Client: The target is a response regulatory domain-containing protein from unclassified Betaproteobacteria, and the binder is a nanobody. How does the starting design sit?

Target sequence: MATNILVVDDNPDLGLTLKLALELEGYAAEIATTGTEALARQRQNPAHVVITDIFMPDSDGFELIGTVKREFPATRIIVMSGGGQKLKRDYLSSAELMGVDATLQKPFEIGDLLKVLKSF

Starting nanobody: EVQLVESGGGLVQAGESLRLSCAASGSIASFYFVGWYRQPPGKQREGVAAILTSGDAFYAESVKGRFAISKANAKNTVYLQMNSLRPEDTAVYYCKVIKRRTVYWGQGTQVTVSS

Here is the predicted structure of the unmutated complex.
């Protein structure tokens, strides 16, 4: 049984890139571009891992993280964070306080993501 | 622009309680993330508690079971109830909010816990 991953990012090029890379490594991967879509997909077919950006148009990534942790406590959460200035520390510290399973700073290498996934 | 004003700090004895307040100039219902952080003497700022728009709350392990975060949307105020205080809780406590992509910090309120 392949590990099922849901990638949540408003950039469809990044989402597709991650999906293809994950599938090459034997994972099953789906993409959502909003928190609303992500939650609908998660409720329909719960992923083992959700990989999400915090900041998406018309969507609160913090609320997505909170809802997934509440409704799907077995689901692992990886947070991707952009923002290359002092703001990335503030975003990462917020995600860490919420108890997410890992954080990755954008841009990141695919190998870094795979290391995190293998550590689960 | 959001302005944050913390209050309620002070000097207390170990085992006592304090309630911190963070008054916001904007509607707290629109904040994506609301949290309390603290900076102990000579240390880096660390996360304490957070509350989301849904009301879901999160805590650092060191305060879990002793502290409770809450908010009153009608008063645009976030609270941190701190029970069973310990000397290691001594710090400047800061309110932090994230509205969309912008992070705002308050000026801080001192909490000192004597043994």
């Amino acid at each position: 049984m392949a590990t099922n991953i849901l990638v949540v990012d408003d950039n469809p090029d990044l989402g597709l890139t991650l999906k293809l890379a994950l599938e090459l490594e034997g994972y099953a991967a789906e993409i959502a571009t909003t928190g609303t879509e992500a939650l609908a997909r998660q409720r329909q077919n719960p992923a083992h891992v959700v990989i999400t950006d915090i900041f998406m148009p018309d969507s609160d990534g913090f609320e997505l993280i909170g809802t997934v942790k509440r409704e799907f406590p077995a689901t692992r959460i990886i947070v991707m964070s952009g923002g290359g200035q002092k703001l990335k520390r503030d975003y990462l510290s917020s995600a860490e306080l919420m108890g997410v399973d890992a954080t990755l700073q954008k841009p990141f290498e695919i190998g870094d993501l795979l290391k995190v996934l293998k550590s689960f | 622009e959001v302005q944050l004003v913390e209050s309620g700090g002070g000097l207390v004895q170990a085992g006592e309680s304090l309630r911190l307040s963070c008054a916001a100039s904007g509607s707290i219902a629109s904040f994506y993330f609301v949290g309390w952080y603290r900076q102990p003497p000579g240390k880096q700022r660390e996360g304490v508690a957070a509350i989301l728009t849904s009301g879901d709350a999160f805590y650092a392990e060191s305060v879990k079971g002793r502290f409770a975060i809450s908010k009153a949307n009608a008063k645009n105020t976030v609270y941190l109830q701190m029970n069973s205080l310990r000397p290691e809780d001594t710090a400047v406590y800061y309110c932090k909010v994230i509205k969309r992509r912008t992070v705002y910090w308050g000026q801080g309120t001192q909490v000192t816990v004597s043994s």

Consultant: All structures and binding outcomes here come from computer predictions rather than laboratory measurements. Numbering runs sequentially along each chain, without an antibody scheme.

The site is mostly helical. Binder Phe33 in CDR1, Leu52 and Phe58 in CDR2, and Ile98 in CDR3 cover a hydrophobic patch around target Phe62 and Met98, while binder Tyr37 and Ala50 meet target Leu97. Binder Thr53 and Ser54 hydrogen-bond to target Glu63, and binder Asp56 forms a salt bridge with target Arg70. In CDR3, Lys96 hydrogen-bonds to target Asp90, Ser93 and Ser94. Each trial is compared with the parent, the best design so far.

Client: The first trial combines Tyr32Glu, Leu52Arg and Thr53Met. Tyr32 rests on target Asp60, Leu52 on target Phe62, Glu63 and Met98, and Thr53 bonds to Glu63. How is binding affected?

Consultant: Negatively, in the prediction. Arg52 gains a salt bridge to target Asp60 and Glu32 a hydrogen bond to target Tyr91, but Glu32 also sits beside Asp60's like charge. Binder positions 53 and 54 lose their bonds to target Glu63. Repulsion and lost bonds may both contribute, though no single replacement can be blamed.

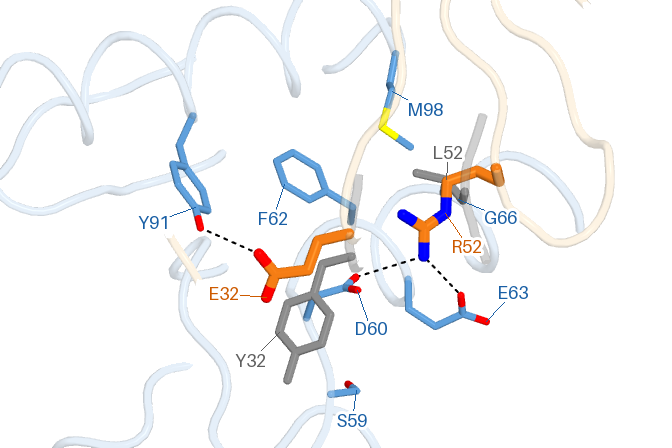
Leu52Arg and Tyr32Glu near target Asp60, Phe62, Glu63 and Tyr91, with old side chains gray, new ones orange and target residues blue. Throughout, dashed lines are the polar contacts of just the one model drawn; the text goes by what most predictions agree on, which may be fewer bonds.

Client: Does Leu52Phe alone, at that contact with target Phe62, Glu63 and Met98, tend to improve or spoil binding?

Consultant: It is predicted to spoil it badly. No reliable bound arrangement emerges, so there are no new contacts to read. The space may be too tight for a rigid ring.

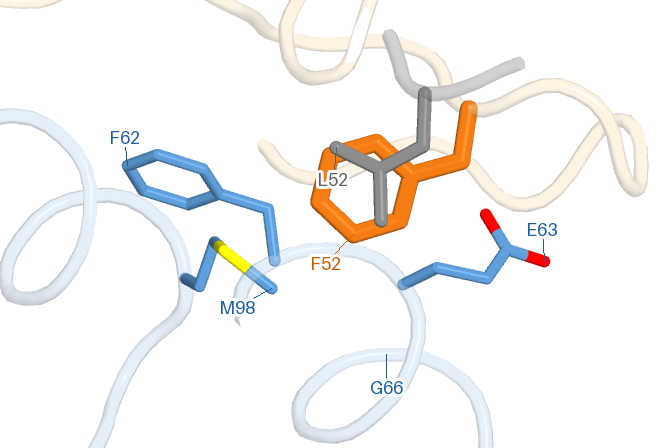
Leu52Phe with target Phe62, Glu63, Gly66 and Met98.

Client: Phe33 lies against target Phe62, Ser94 and Met98, while Leu52 and Thr53 both reach target Glu63. Good or bad for binding: Phe33Tyr, Leu52Tyr and Thr53Asn together?

Consultant: Very bad, as modelled. Again the binder cannot be placed with confidence. A ring at 52 is a plausible culprit, given the previous trial, but the other replacements may contribute.

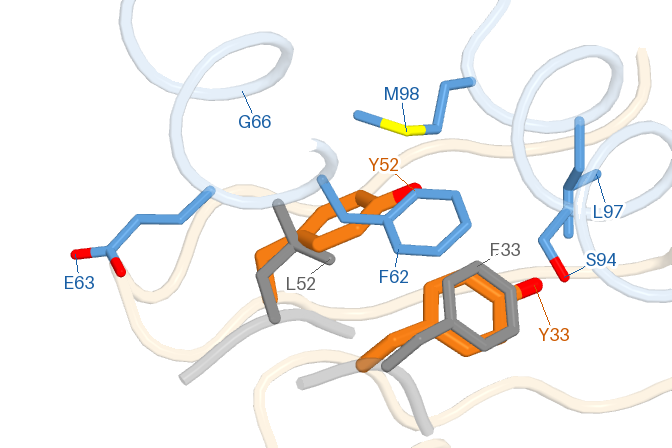
Leu52Tyr and Phe33Tyr with target Phe62, Glu63, Ser94 and Met98.

Client: Arg100 in CDR3 only grazes target Phe55. Is the effect of Arg100Lys on affinity positive, negative or null?

Consultant: Essentially null, by prediction. Lys100 has no steady contact, and binder Tyr32 picks up target Phe62. Exchanging positive side chains at the rim probably matters little.

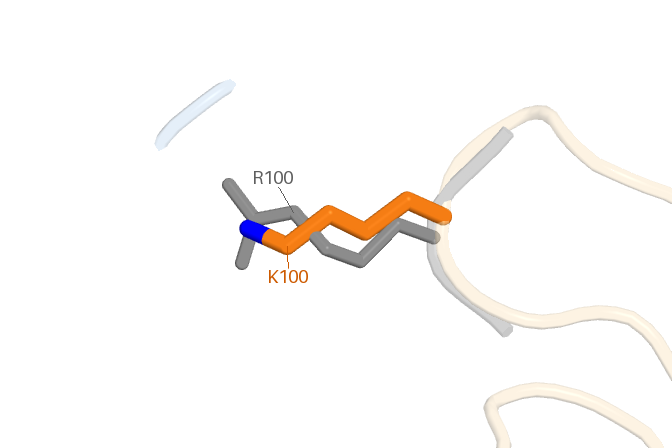
Arg100Lys, with no target residue close enough to draw.

Client: Phe58 sits against target Lys69 and Met98. After Phe58Tyr, does the binder attach better?

Consultant: No, it is expected to attach about as before. Tyr58 keeps the same partners, so the ring seems to do the work. The parent is still the starting design.

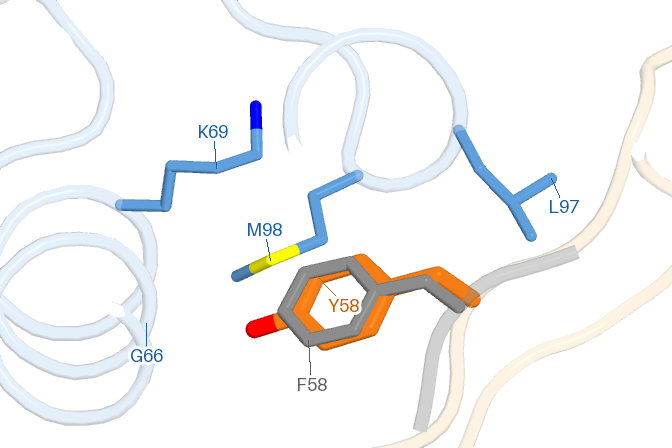
Phe58Tyr with target Gly66, Lys69, Leu97 and Met98.

Client: Consider Tyr32Ser, Val34Ile and Phe58Tyr together. Tyr32 touches target Asp60, Val34 in CDR1 has no steady contact, and Phe58 meets target Lys69 and Met98. Does this raise, lower or preserve binding?

Consultant: It raises predicted binding, and all three replacements enter the parent. Ser32 just brushes target Asp60 and Phe62, Ile34 makes no steady contact, and Tyr58 keeps its partners. Binder Asp56 no longer sits close to target Glu63, which may ease repulsion. Since Phe58Tyr was neutral alone, the CDR1 pair is the likelier source, but neither member is isolated.

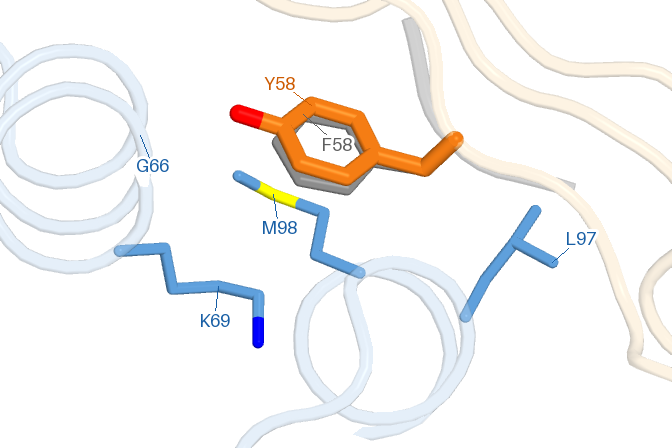
Phe58Tyr, one of this trial's replacements, with target Lys69, Leu97 and Met98.

Client: How is binding affected by Phe33Tyr alone, where the ring meets target Phe62, Ser94 and Met98?

Consultant: It isn't, really, in the prediction. Tyr33 keeps those contacts, although binder Tyr37 loses target Leu97. The hydroxyl appears tolerated, and the parent keeps Phe33.

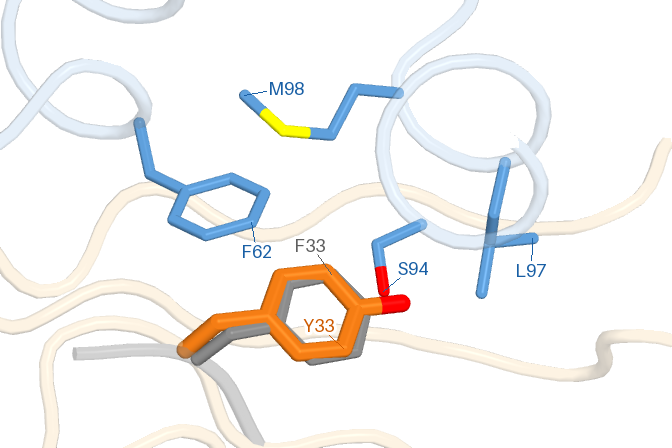
Phe33Tyr with target Phe62, Ser94, Leu97 and Met98.

Client: Tyr58 lies against target Lys69 and Met98. Would Tyr58Trp tend to improve or spoil binding?

Consultant: It tends to spoil computed binding. Trp58 retains target Met98 but trades Lys69 for Gly66. The larger ring system apparently cannot lie along the lysine's hydrocarbon stem in the same way.

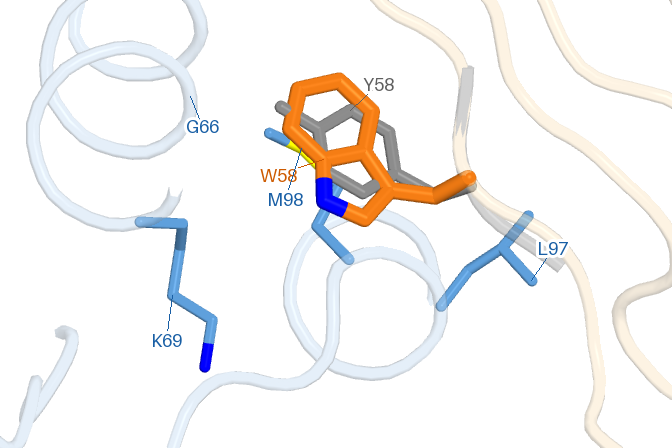
Tyr58Trp with target Gly66, Lys69, Leu97 and Met98.

Client: Good or bad for binding: Tyr58Gln, at the same contact with target Lys69 and Met98?

Consultant: Bad, the prediction says. Gln58 touches only target Met98. A flexible polar chain probably offers too little flat surface to cover Lys69 as well.

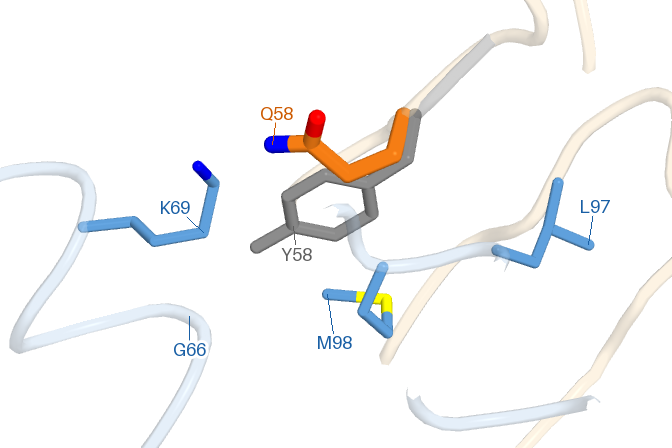
Tyr58Gln beside target Lys69, Leu97 and Met98.

Client: Back at Phe33, against target Phe62, Ser94 and Met98, is the effect of Phe33Leu positive, negative or null?

Consultant: Negative for predicted affinity. Leu33 keeps target Phe62 and Ser94 but misses Met98, and binder Tyr37 loses target Leu97. That second loss was harmless with Tyr33, so leucine's failure to reach Met98 is the better explanation.

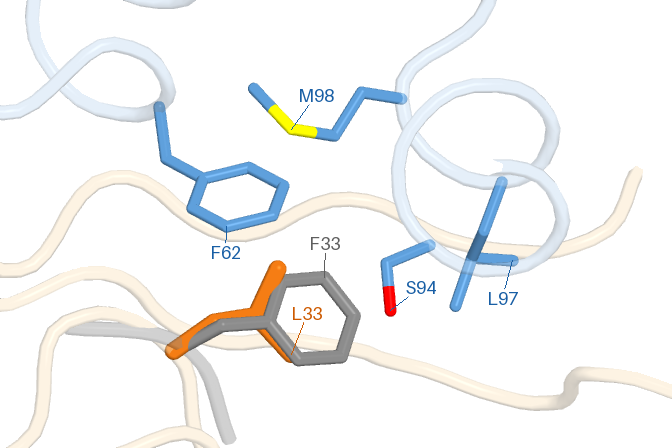
Phe33Leu with target Phe62, Ser94, Leu97 and Met98.

Client: Arg100 makes only glancing contact with target Phe55. Does the binder attach better after Arg100Tyr?

Consultant: No, modelled binding is about the same. Tyr100 also just skims target Phe55, suggesting that neither charge nor a ring matters much here.

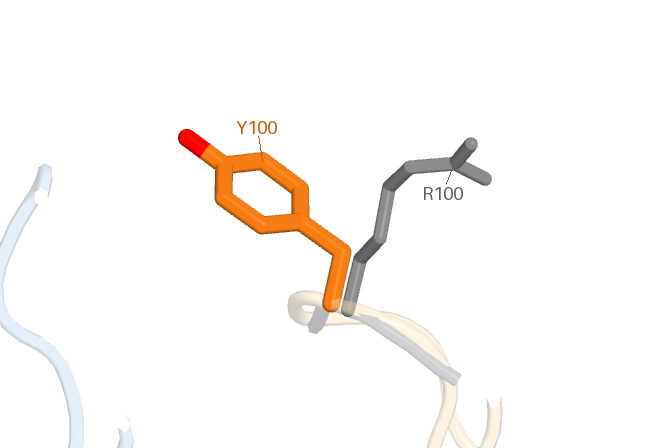
Arg100Tyr, with no target residue near enough to show.

Client: Consider Thr53Arg. In this parent, Thr53 has a backbone hydrogen bond to target Glu63. Does the replacement raise, lower or preserve binding?

Consultant: It raises it in the prediction, and Arg53 joins the parent. The backbone bond survives, and the long, positive side chain forms a salt bridge with target Asp60. The gain likely comes from pairing with this acidic edge while keeping the loop anchored.

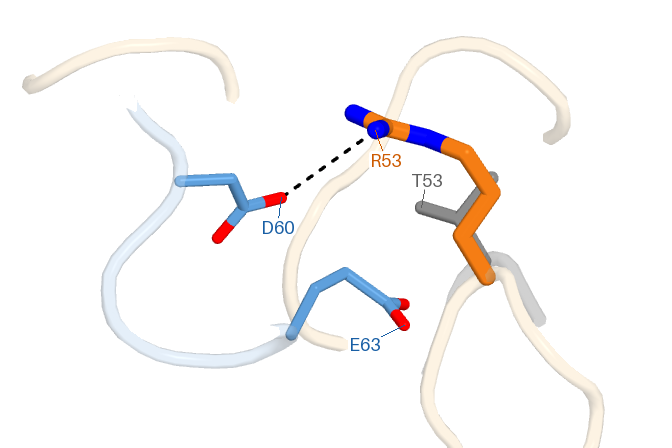
Thr53Arg with target Asp60 and Glu63.

Client: How is binding affected by Phe33Trp, Asp56Thr and Tyr58Arg together? Phe33 covers target Phe62, Ser94 and Met98, Asp56 pairs with target Arg70, and Tyr58 meets target Lys69 and Met98.

Consultant: Very negatively, as computed. Trp33 adds target Leu97 and a hydrogen bond to Ser94, and Arg58 bonds to the backbone of target Leu97 and Met98. However, the Arg70 salt bridge and Lys69 contact disappear, and binder Ala50, Lys96 and Val103 each lose some packing. The new bonds apparently cannot compensate, though the cost cannot be assigned to one replacement.

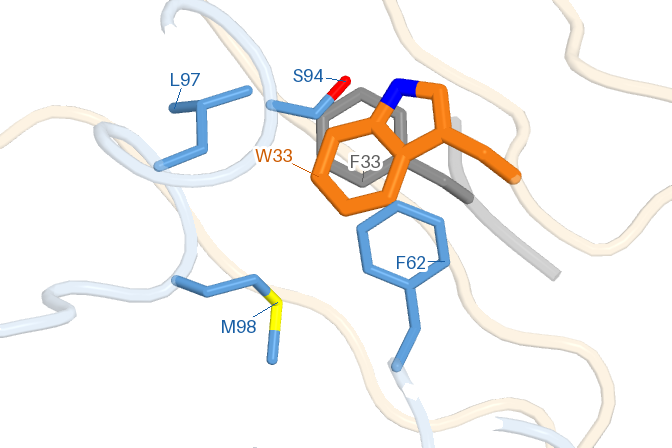
Phe33Trp, one of this trial's replacements, with target Phe62, Ser94, Leu97 and Met98.

Client: Does Tyr58Phe, restoring the original ring against target Lys69 and Met98, tend to improve or spoil binding?

Consultant: It seems to do neither in the prediction. Phe58 holds both partners, and binder Leu52 gains contact with target Glu63. The hydroxyl again looks dispensable, though the parent keeps Tyr58.

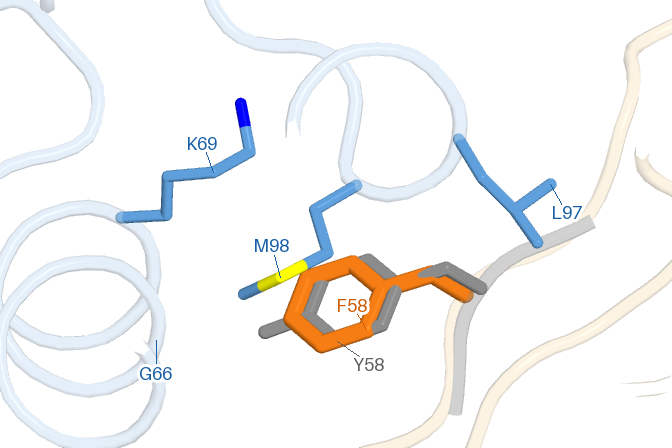
Tyr58Phe with target Gly66, Lys69, Leu97 and Met98.

Client: Good or bad for binding: Tyr58Ser, putting a small side chain by target Lys69 and Met98?

Consultant: Bad, as modelled. Ser58 retains only target Met98. Like tryptophan and glutamine, it loses Lys69, which supports the idea that spanning both residues matters.

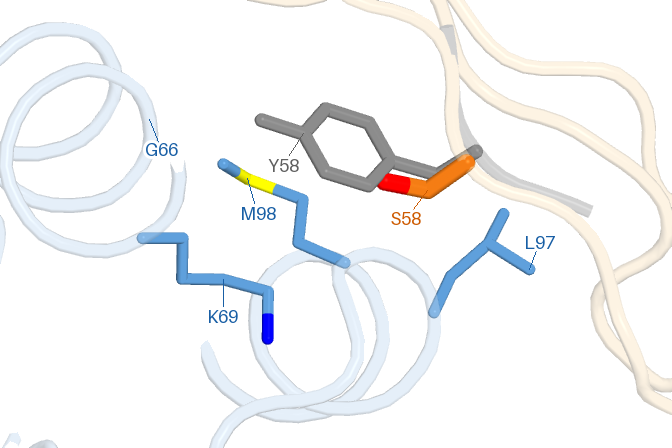
Tyr58Ser beside target Lys69, Leu97 and Met98.

Client: Arg100 still only brushes target Phe55. In the current parent, is the effect of Arg100Lys positive, negative or null?

Consultant: Null for expected affinity. Lys100 makes the same faint contact, consistent with a position largely outside the interface.

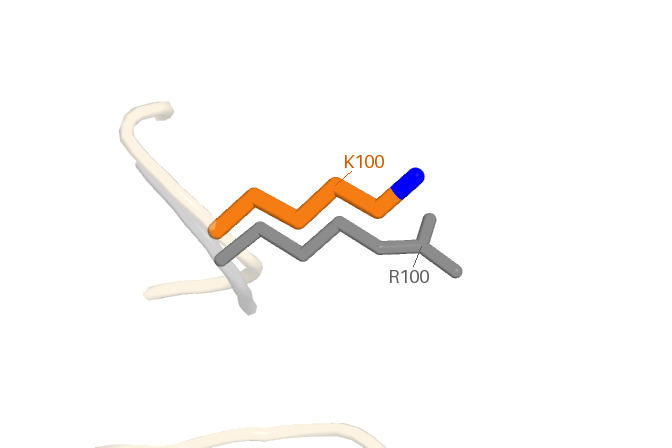
Arg100Lys, with no target residue within drawing distance.

Client: Tyr59 in CDR2 hardly reaches target Leu97. After Tyr59Asn, does the binder attach better?

Consultant: No, predicted binding stays about level. Asn59 has no steady contact, while binder Ile98 gains packing on target Tyr91. The ring at 59 probably contributes little, unlike its neighbour at 58.

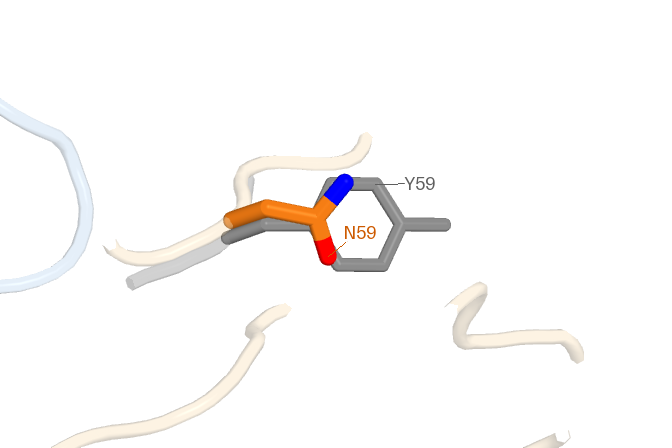
Tyr59Asn, with no target residue close enough to draw.

Client: Consider Leu52Ile. In this parent, Leu52 rests on target Phe62 and Met98. Does the replacement raise, lower or preserve binding?

Consultant: It raises computed binding, and Ile52 is carried forward. It keeps both partners, and both it and binder Arg53 now lie against target Glu63. Branching nearer the backbone may fit this space better without adding bulk. Leu52 reached Glu63 in the Tyr58Phe trial without benefit, so that contact alone is an incomplete explanation.

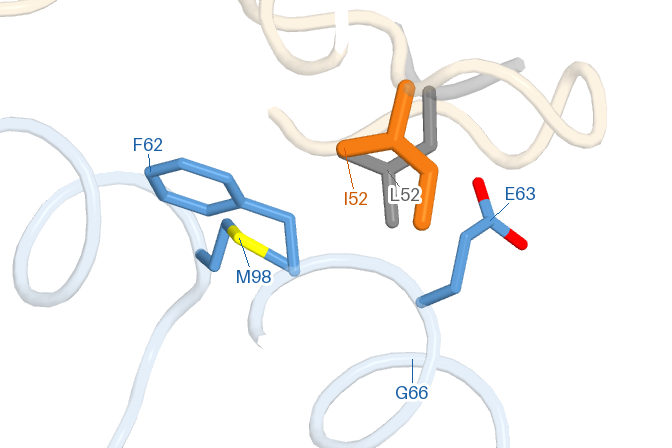
Leu52Ile with target Phe62, Glu63, Gly66 and Met98.

Client: How is binding affected by Ile52Asn, Arg53Val and Asp56Asn together? Ile52 covers target Phe62, Glu63 and Met98, Arg53 bonds to target Asp60 and Glu63, and Asp56 pairs with target Arg70.

Consultant: The predicted effect is strongly negative. All three new residues make only faint contact, both salt bridges vanish, and binder positions 53 and 54 lose their backbone bonds to target Glu63. CDR2 probably loses its grip as hydrophobic packing and charge pairing go together, though their shares cannot be separated.

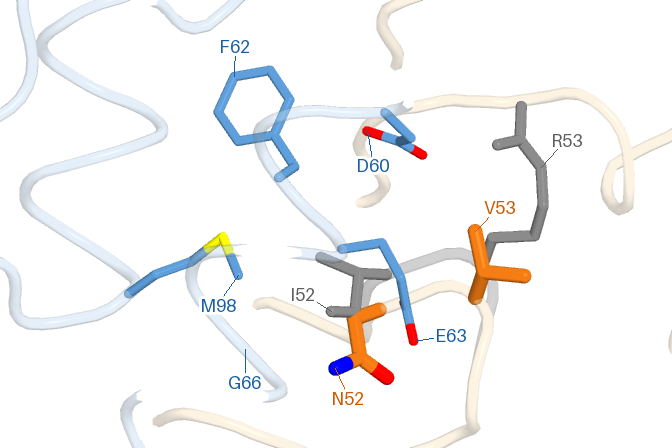
Ile52Asn and Arg53Val with target Asp60, Phe62, Glu63 and Met98.

Client: Which design is best overall?

Consultant: The one carrying Tyr32Ser, Val34Ile, Leu52Ile, Thr53Arg and Phe58Tyr. Its predicted binding is far better than the starting design's, and its modelled interface is confident.

Final nanobody: EVQLVESGGGLVQAGESLRLSCAASGSIASFSFIGWYRQPPGKQREGVAAIIRSGDAYYAESVKGRFAISKANAKNTVYLQMNSLRPEDTAVYYCKVIKRRTVYWGQGTQVTVSS

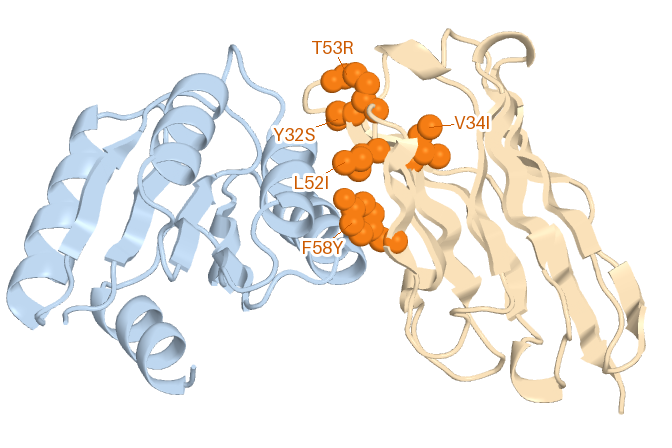
The whole final complex, with the target pale blue, the binder pale orange and side chains that differ from the start as orange spheres.

Client: What does this target want from a binder?

Consultant: The predictions favor closely fitted hydrophobic side chains over target Phe62 and Met98. That means phenylalanine or tyrosine at binder position 33, isoleucine ahead of leucine at 52, and phenylalanine or tyrosine at 58 to span target Lys69 and Met98.

Around that patch they favor complementary charges, with binder Arg53 reaching target Asp60 and binder positions 53 and 54 keeping their hydrogen bonds to target Glu63. Binder Asp56 pairs with target Arg70, though it is never replaced alone. Ser32 and Ile34 are supported only as part of a combination.

Binder Tyr37 and Ala50 cover target Leu97, and CDR3 residues Lys96, Ile98, Arg101 and Val103 engage the surface around target Phe55, Asp90 and Tyr91, but their preferences are untested. Binder positions 59 and 100 tolerate the replacements tried.

The predictions argue against a ring at 52, leucine at 33, and tryptophan, glutamine or serine at 58. With less certainty, they also disfavor an acid beside target Asp60 and combinations that give up CDR2's salt bridges or its bonds to target Glu63.